Engineer: The target is a DUF2867 domain-containing protein from unclassified Hyphomicrobiales: MSLKDHQMTKVHAIKPEAGVSKILIGADFIDAYRVTVAAIGLEAADAARLMLAQPPGWVDRLMALRNALVTPFGLKTGLGVDDHHEKIGIFPIQSVTPSRVVLGLEDKHLDFRLVVDVAGTGVGSQVTATTLVRRHNLLGRIYLTAILPFHKRIVRSLLRRVATP

The starting design is an 80-residue minibinder: DDEDEDEDEDEDDELTEEELRRMFRRFFGVMRFLARLLRRLRRGGGSSEDIEDVLSFLDLFMEYFSLFFQLYYDYRRRRQ

A model of the two together, with the target as the first chain:
């Protein structure tokens, strides 16, 4: 594998499209990244699955650690009794079309959306990941501040997985 | 007009072992902070809502770092 192959598939920061803010009204943080890949006919859900593929056992081990920490406080541990929400990776699906997947959740601290858009280019596909956050309180602000220094590295790395599966 | 001041950032996005160690240290630092906060709420008569707030924050934090763990695992596997 040559270094030239890695440099030919670059993830670019882009200006979020003007209409994307409608996905999360009142969002106070929006960014977007884009990569072009050779896959033709790529659908948004498949791109999102490539981005968010889970390695064996790691998520389960993290959830077990979380559950061990919270059980003494009487909180539910992965109740999921009526959890028929479809997910890609760890994120619930909000909507799916062939060209767009909206993932995310709403919490008392913040609301979050990850939007994956795919557009055909005739010879490949253009994949765009847009992150939107609306913060509700101090803990939500602390959370985003704590993760922000790593956010762009993580999103760029997720998109690179689509280009080099 | 676009000088594209971030042209090196794409190449700087590769995760290194040093960056990974920093993120693990930060992860455990946040875990220690949350444990201390939960202990304060338990001792200080914090409401069950306050405890649930902190645990919801823990869930958000762990979900985000699970993505990082997935990327690191995939990156290490590819280098073999």
């Amino acid at each position: 594998m040559s270094l030239k192959d890695h440099q030919m598939t670059k993830v670019h920061a882009i200006k979020p499209e003007a209409g994307v803010s409608k996905i999360l009204i009142g969002a106070d943080f929006i960014d977007a990244y884009r990569v072009t890949v050779a896959a033709i006919g790529l659908e948004a859900a498949d791109a999102a699955r490539l981005m968010l593929a889970q390695p064996p056992g790691w998520v389960d081990r993290l959830m077990a650690l979380r559950n061990a920490l919270v059980t003494p406080f009487g909180l539910k541990t992965g109740l999921g009794v009526d959890d028929h929400h479809e997910k890609i990776g760890i994120f619930p699906i909000q909507s799916v079309t062939p060209s767009r997947v909206v993932l995310g959740l709403e919490d008392k601290h913040l609301d979050f959306r990850l939007v994956v858009d795919v557009a055909g280019t005739g010879v490949g596909s253009q994949v765009t990941a847009t992150t939107l956050v609306r913060r509700h309180n101090l803990l939500g602000r602390i959370y985003l501040t704590a993760i922000l220094p790593f956010h762009k590295r993580i999103v760029r790395s997720l998109l690179r997985r689509v280009a080099t599966p | 007009d676009d000088e594209d001041e971030d042209e090196d950032e794409d190449e700087d996005d590769e995760l290194t072992e040093e960056e990974l160690r920093r993120m693990f240290r930060r992860f455990f630092g946040v875990m220690r902070f949350l444990a201390r906060l939960l202990r304060r709420l338990r001792r200080g008569g914090g409401s069950s809502e306050d405890i649930e707030d902190v645990l919801s924050f823990l869930d958000l934090f762990m979900e985000y770092f699970s993505l990082f763990f997935q990327l690191y695992y995939d990156y290490r596997r590819r280098r073999q």

How does it sit?

Analyst: All structures and binding effects here come from computation, not measurement. The binder's third helix makes most of the contacts, laying L60, Y64 and L67 against hydrophobic target residues, while D53, D59 and D74 pair with target K108, R66 and R161. Its second helix touches target F73 and F150.

Engineer: What does the mutation F69L do?

Analyst: Predicted binding is about unchanged, so F69 stays. Its ring in helix 3 rests on target W58, whereas leucine finds no lasting contact, suggesting that this packing contributes little.

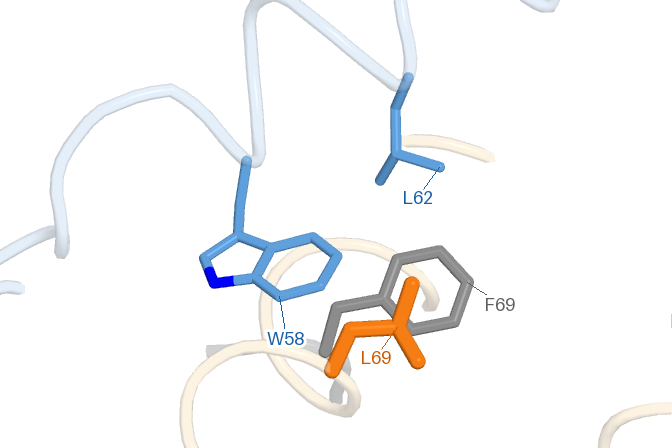
F69L near target W58 and L62; close-ups show old side chains in gray, new ones in orange and target residues in blue. Dashes in these pictures mark polar contacts in a single prediction; the discussion ignores those that don't recur across predictions.

Engineer: And L71K/R78Y, both in helix 3?

Analyst: That is expected to be a weaker binder and is dropped. L71 lies against target I154 and S157, and R78 grazes target T164. The variant has no reliable pose, so burying lysine's charge is only a possible explanation.

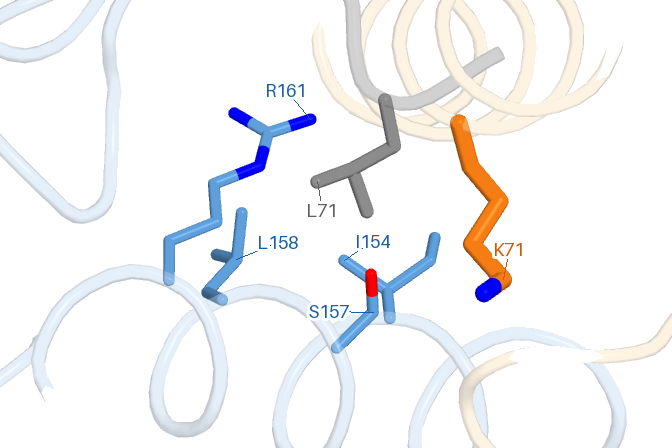
L71K with target I154, S157, L158 and R161.

Engineer: What about F57M?

Analyst: It is expected to be a stronger binder and becomes the running best. This helix 3 position keeps target L139 and Y143 and adds H109. Flexible methionine may fit there better than a rigid ring.

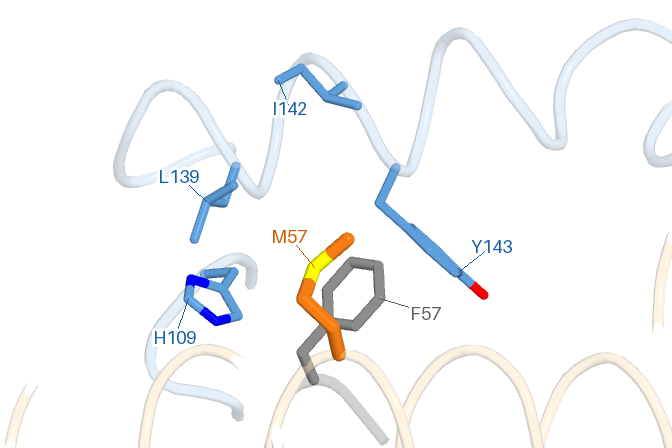
F57M with target H109, L139, I142 and Y143.

Engineer: How does E5L/L38V/S66Q/Y73E fare?

Analyst: Stronger binding is predicted, and all four carry forward. In helix 3, Q66 keeps serine's contact with target I90 and also reaches V59. Positions 38 and 73 let go of target F73 and P55 respectively, and position 5 has no stable contact either way. No single mutation can take the credit.

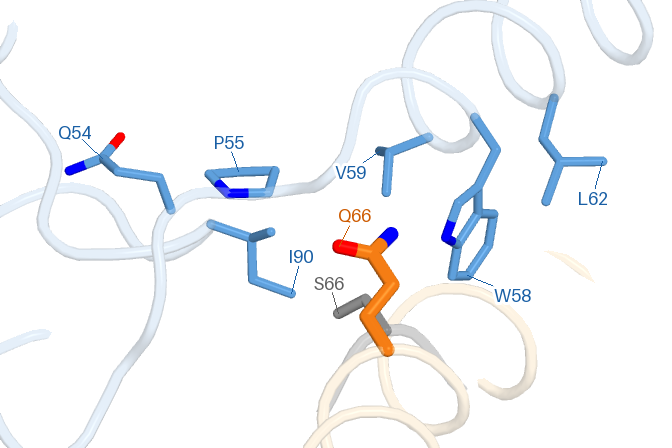
S66Q with target P55, W58, V59 and I90.

Engineer: What happens with Y64P?

Analyst: A weaker binder is expected, so tyrosine stays. It spans target I147, H151 and I154, while proline touches only I147. Proline also lacks a backbone amide hydrogen and probably disturbs helix 3.

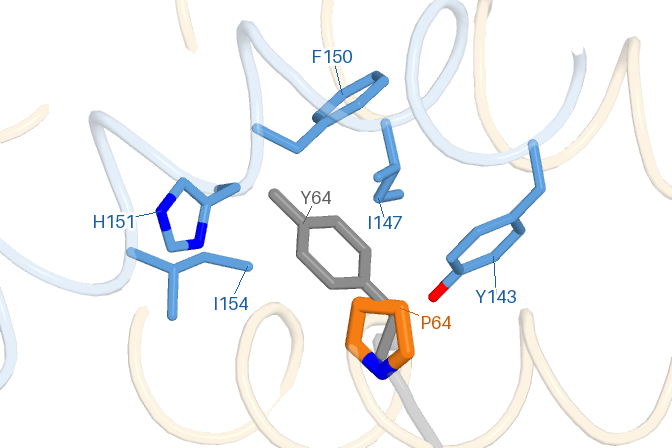
Y64P with target I147, H151 and I154.

Engineer: And E7W/L15I/F27K/L55F?

Analyst: The set is expected to be a much weaker binder and is discarded. Beforehand, E7 has no regular partner, loop residue L15 touches target R153, F27 in helix 2 meets target F150, and L55 in helix 3 meets target V70 and L75. Afterwards the pose is too uncertain to assign blame.

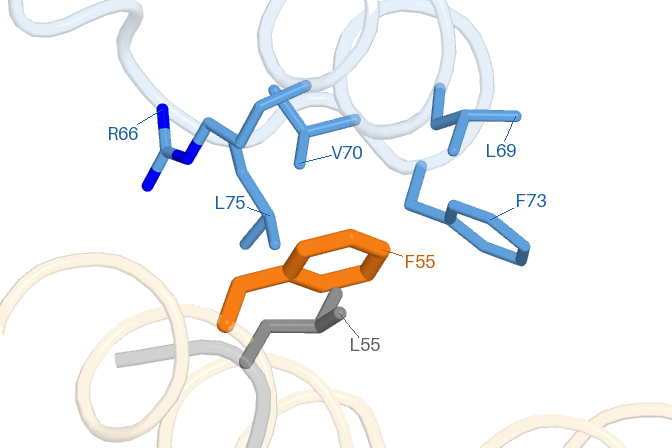
L55F with target R66, V70, F73 and L75.

Engineer: What does E52D/D59N do in helix 3?

Analyst: Expected strength is about level, and the running best stands. Position 52 leaves target L75 and just brushes K108. N59 replaces a salt bridge to target R66 with a hydrogen bond, while binder E63 picks up a bridge to that arginine, perhaps compensating.

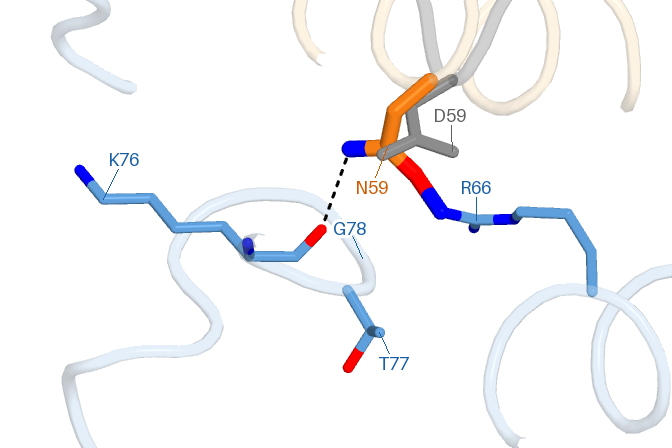
D59N with target R66, K76 and G78.

Engineer: How about L58Y/E63I in the same helix?

Analyst: This round gives an expected stronger binder, the new running best. Y58 leans on target R66, where leucine had no steady partner. E63 only skims target I90 and L105, whereas I63 packs against F91. Isoleucine plausibly suits that oily patch better than a charge, though neither mutation is tested alone.

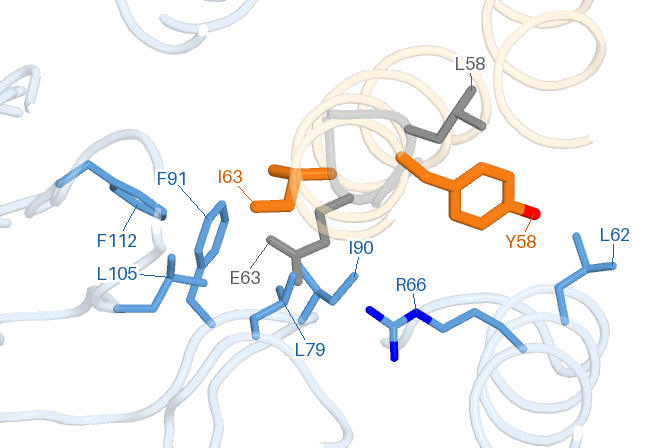
L58Y/E63I with target R66, I90, F91 and L105.

Engineer: And E19K/M23I/Y64L/F65W?

Analyst: Much weaker binding is predicted, so none is kept. In helix 2, position 19 remains unengaged and position 23 loses target F150. L64 retains target Y143 and I147 but loses I154 and the hydrogen bond to H151, while position 65 stays on target W58. The pose also moves, obscuring the cause.

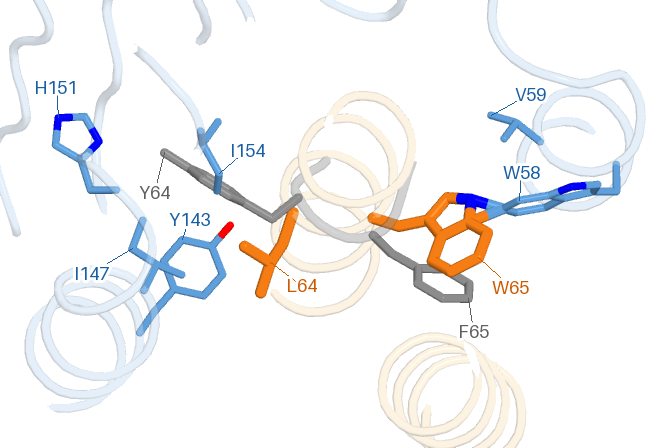
Y64L/F65W with target W58, Y143, I147 and H151.

Engineer: What about L55W by itself?

Analyst: It is expected to be a weaker binder, and leucine remains. Both side chains touch target R66 and V70, but nearby binder E52 loses its salt bridge to target K108, and D53 its backbone bond to target H109. The bulky ring may displace this end of helix 3.

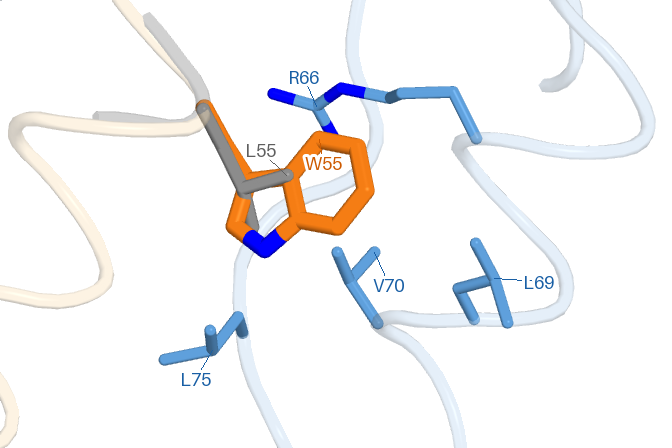
L55W with target R66, V70 and L75.

Engineer: And L60K?

Analyst: The prediction is a weaker binder, so L60 stays. Lysine preserves contacts with target H109, L110 and Y143 and even forms a salt bridge with D107. That may not repay the cost of pulling a charge out of water in the middle of helix 3's binding face.

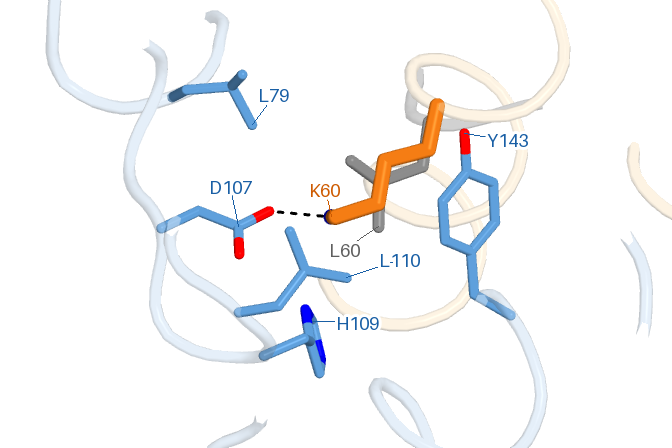
L60K with target D107, H109, L110 and Y143.

Engineer: How does E19R/F27Y/M62R/Q66I do?

Analyst: It too is expected to bind more weakly and is set aside. R19 sits near the like charge of target R153, and position 27 moves from target F150 to I147. Position 62 trades target V59 and L62 for M63, while I66 adds target V59 to I90. Repulsion and lost hydrophobic packing are both plausible causes.

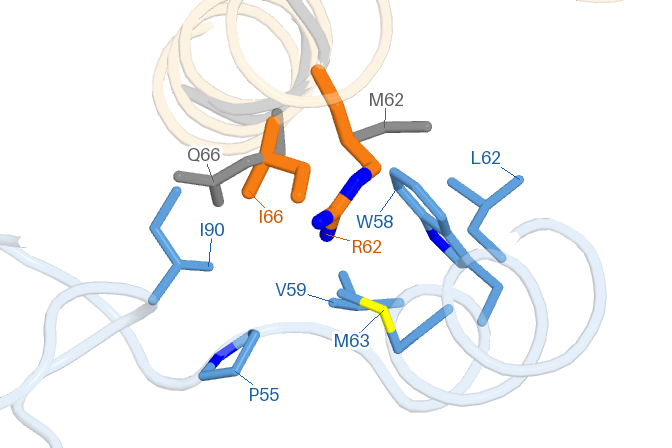
M62R/Q66I with target V59, L62, M63 and I90.

Engineer: What does E9Y do?

Analyst: It makes no clear difference to predicted binding and is not adopted. Neither side chain at this helix 1 position holds a contact with the target.

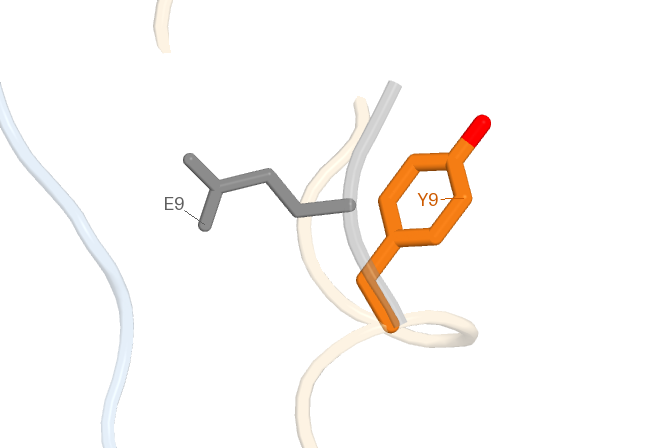
E9Y, with the old binder overlaid on the new pose and no target residue near enough to draw.

Engineer: And E9H?

Analyst: Again, expected strength is comparable, so E9 stays. Histidine finds no lasting partner either, suggesting that this position lies outside the interface.

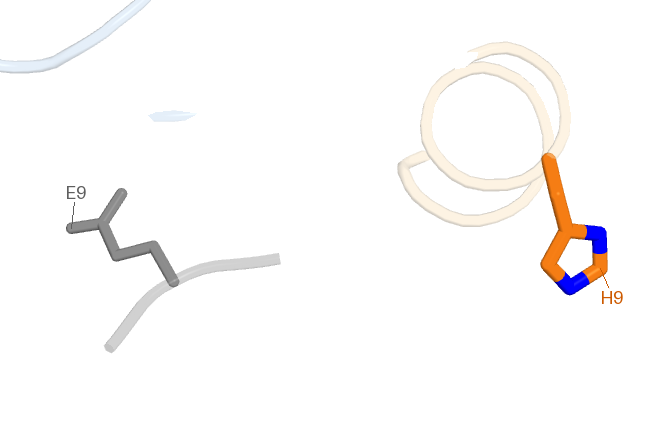
E9H, with the old binder overlaid on the new pose and no target residue in range.

Engineer: What about Q66R?

Analyst: A weaker binder is expected, and glutamine stays. Arginine adds target P55 and V59 to the I90 contact, but binder M62 loses target V59 and binder L67 loses target F91. The longer, charged side chain may unsettle its neighbours.

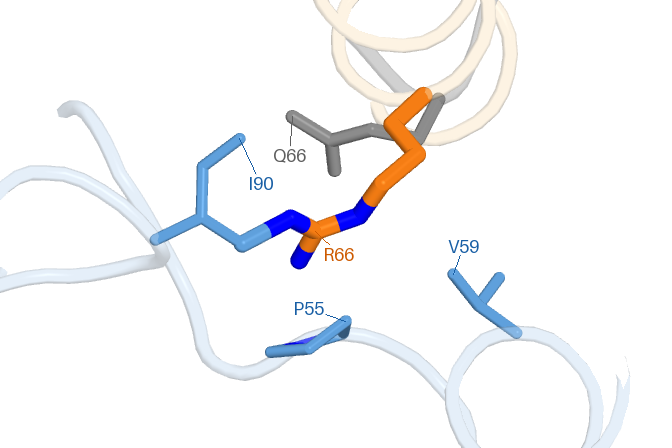
Q66R with target P55, V59 and I90.

Engineer: And R26F in helix 2?

Analyst: That is expected to be a stronger binder and takes over as the running best. Arginine scarcely reaches target F150, whereas phenylalanine lies against both F150 and A146, and binder F27 gains target I154. The ring probably covers this hydrophobic surface better.

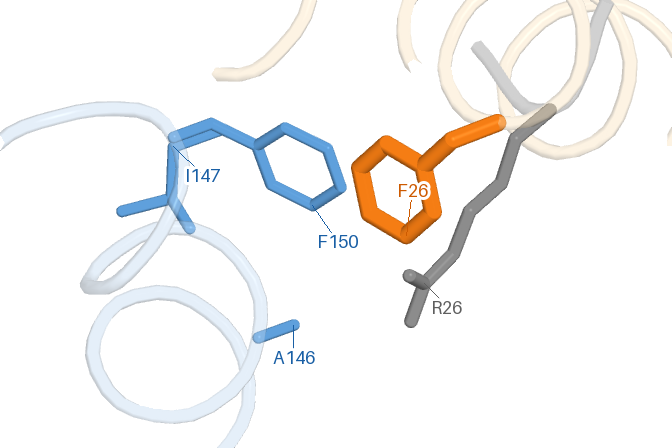
R26F with target A146, I147 and F150.

Engineer: How does R42M/Y64I fare?

Analyst: Predicted binding holds about steady, and the pair is not kept. In helix 2, M42 retains target F73 but loses arginine's hydrogen bond to the target L69 backbone. I64 gives up target H151 while keeping Y143, I147 and I154, so hydrophobic coverage may matter more here than tyrosine's hydrogen bond.

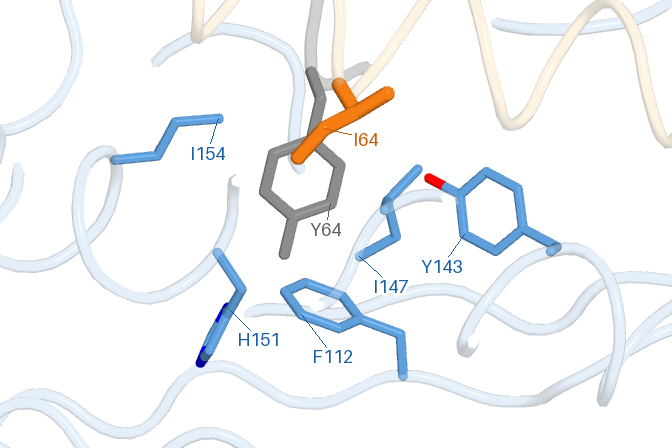
Y64I with target Y143, I147, H151 and I154.

Engineer: And R42Y/Q66E?

Analyst: It is expected to be a similarly strong binder, leaving the running best in place. Y42 also keeps target F73 without the backbone bond, and position 66 shifts from target I90 to P55 and V59. Both changes appear tolerated together.

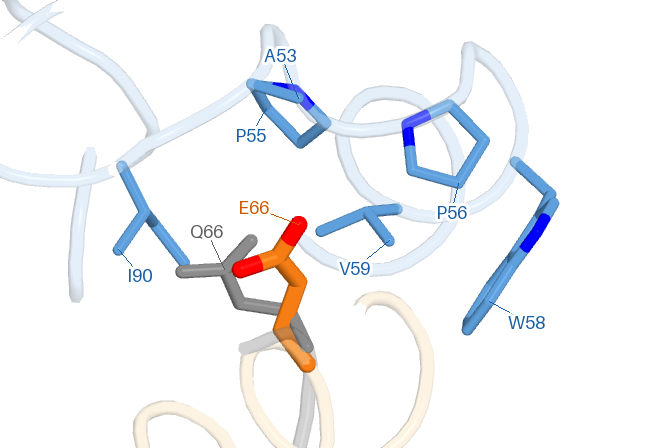
Q66E with target P55, V59 and I90.

Engineer: Which design is best overall?

Analyst: The one carrying E5L/R26F/L38V/F57M/L58Y/E63I/S66Q/Y73E. It is expected to be a far stronger binder than the start, with a confidently modelled interface. Its sequence is: DDEDLDEDEDEDDELTEEELRRMFRFFFGVMRFLARLVRRLRRGGGSSEDIEDVLSMYDLFMIYFQLFFQLYEDYRRRRQ

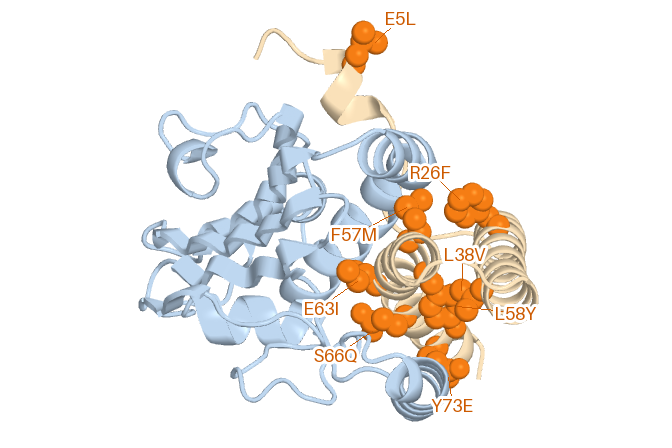
The whole final complex, with the target pale blue, the binder pale orange and side chains that differ from the start as orange spheres.

Engineer: What does this target want from a binder?

Analyst: The predictions favor a hydrophobic face along helix 3. That means flexible M57 against target H109, L139 and Y143, uncharged L60 beside target L110, and a large nonpolar or aromatic residue at 64 covering target I147 and I154. Binder I63, L67 and L71 extend the face over target F91 and L158, though their individual contributions are not isolated. Helix 2 adds an aromatic ring at 26 on target A146 and F150, with F27 alongside.

Around that core, binder D13, E19, D53, D59 and D74 pair with target R156, R153, K108, R66 and R161 respectively, although the charge at 59 appears replaceable. Binder positions 9, 42 and 69 tolerate the substitutions tried.

The predictions disfavor lysine at 60, arginine at 66, proline at 64 and tryptophan at 55. Less certainly, since these come with other mutations, they also disfavor positive charge at 19, 27, 62 and 71.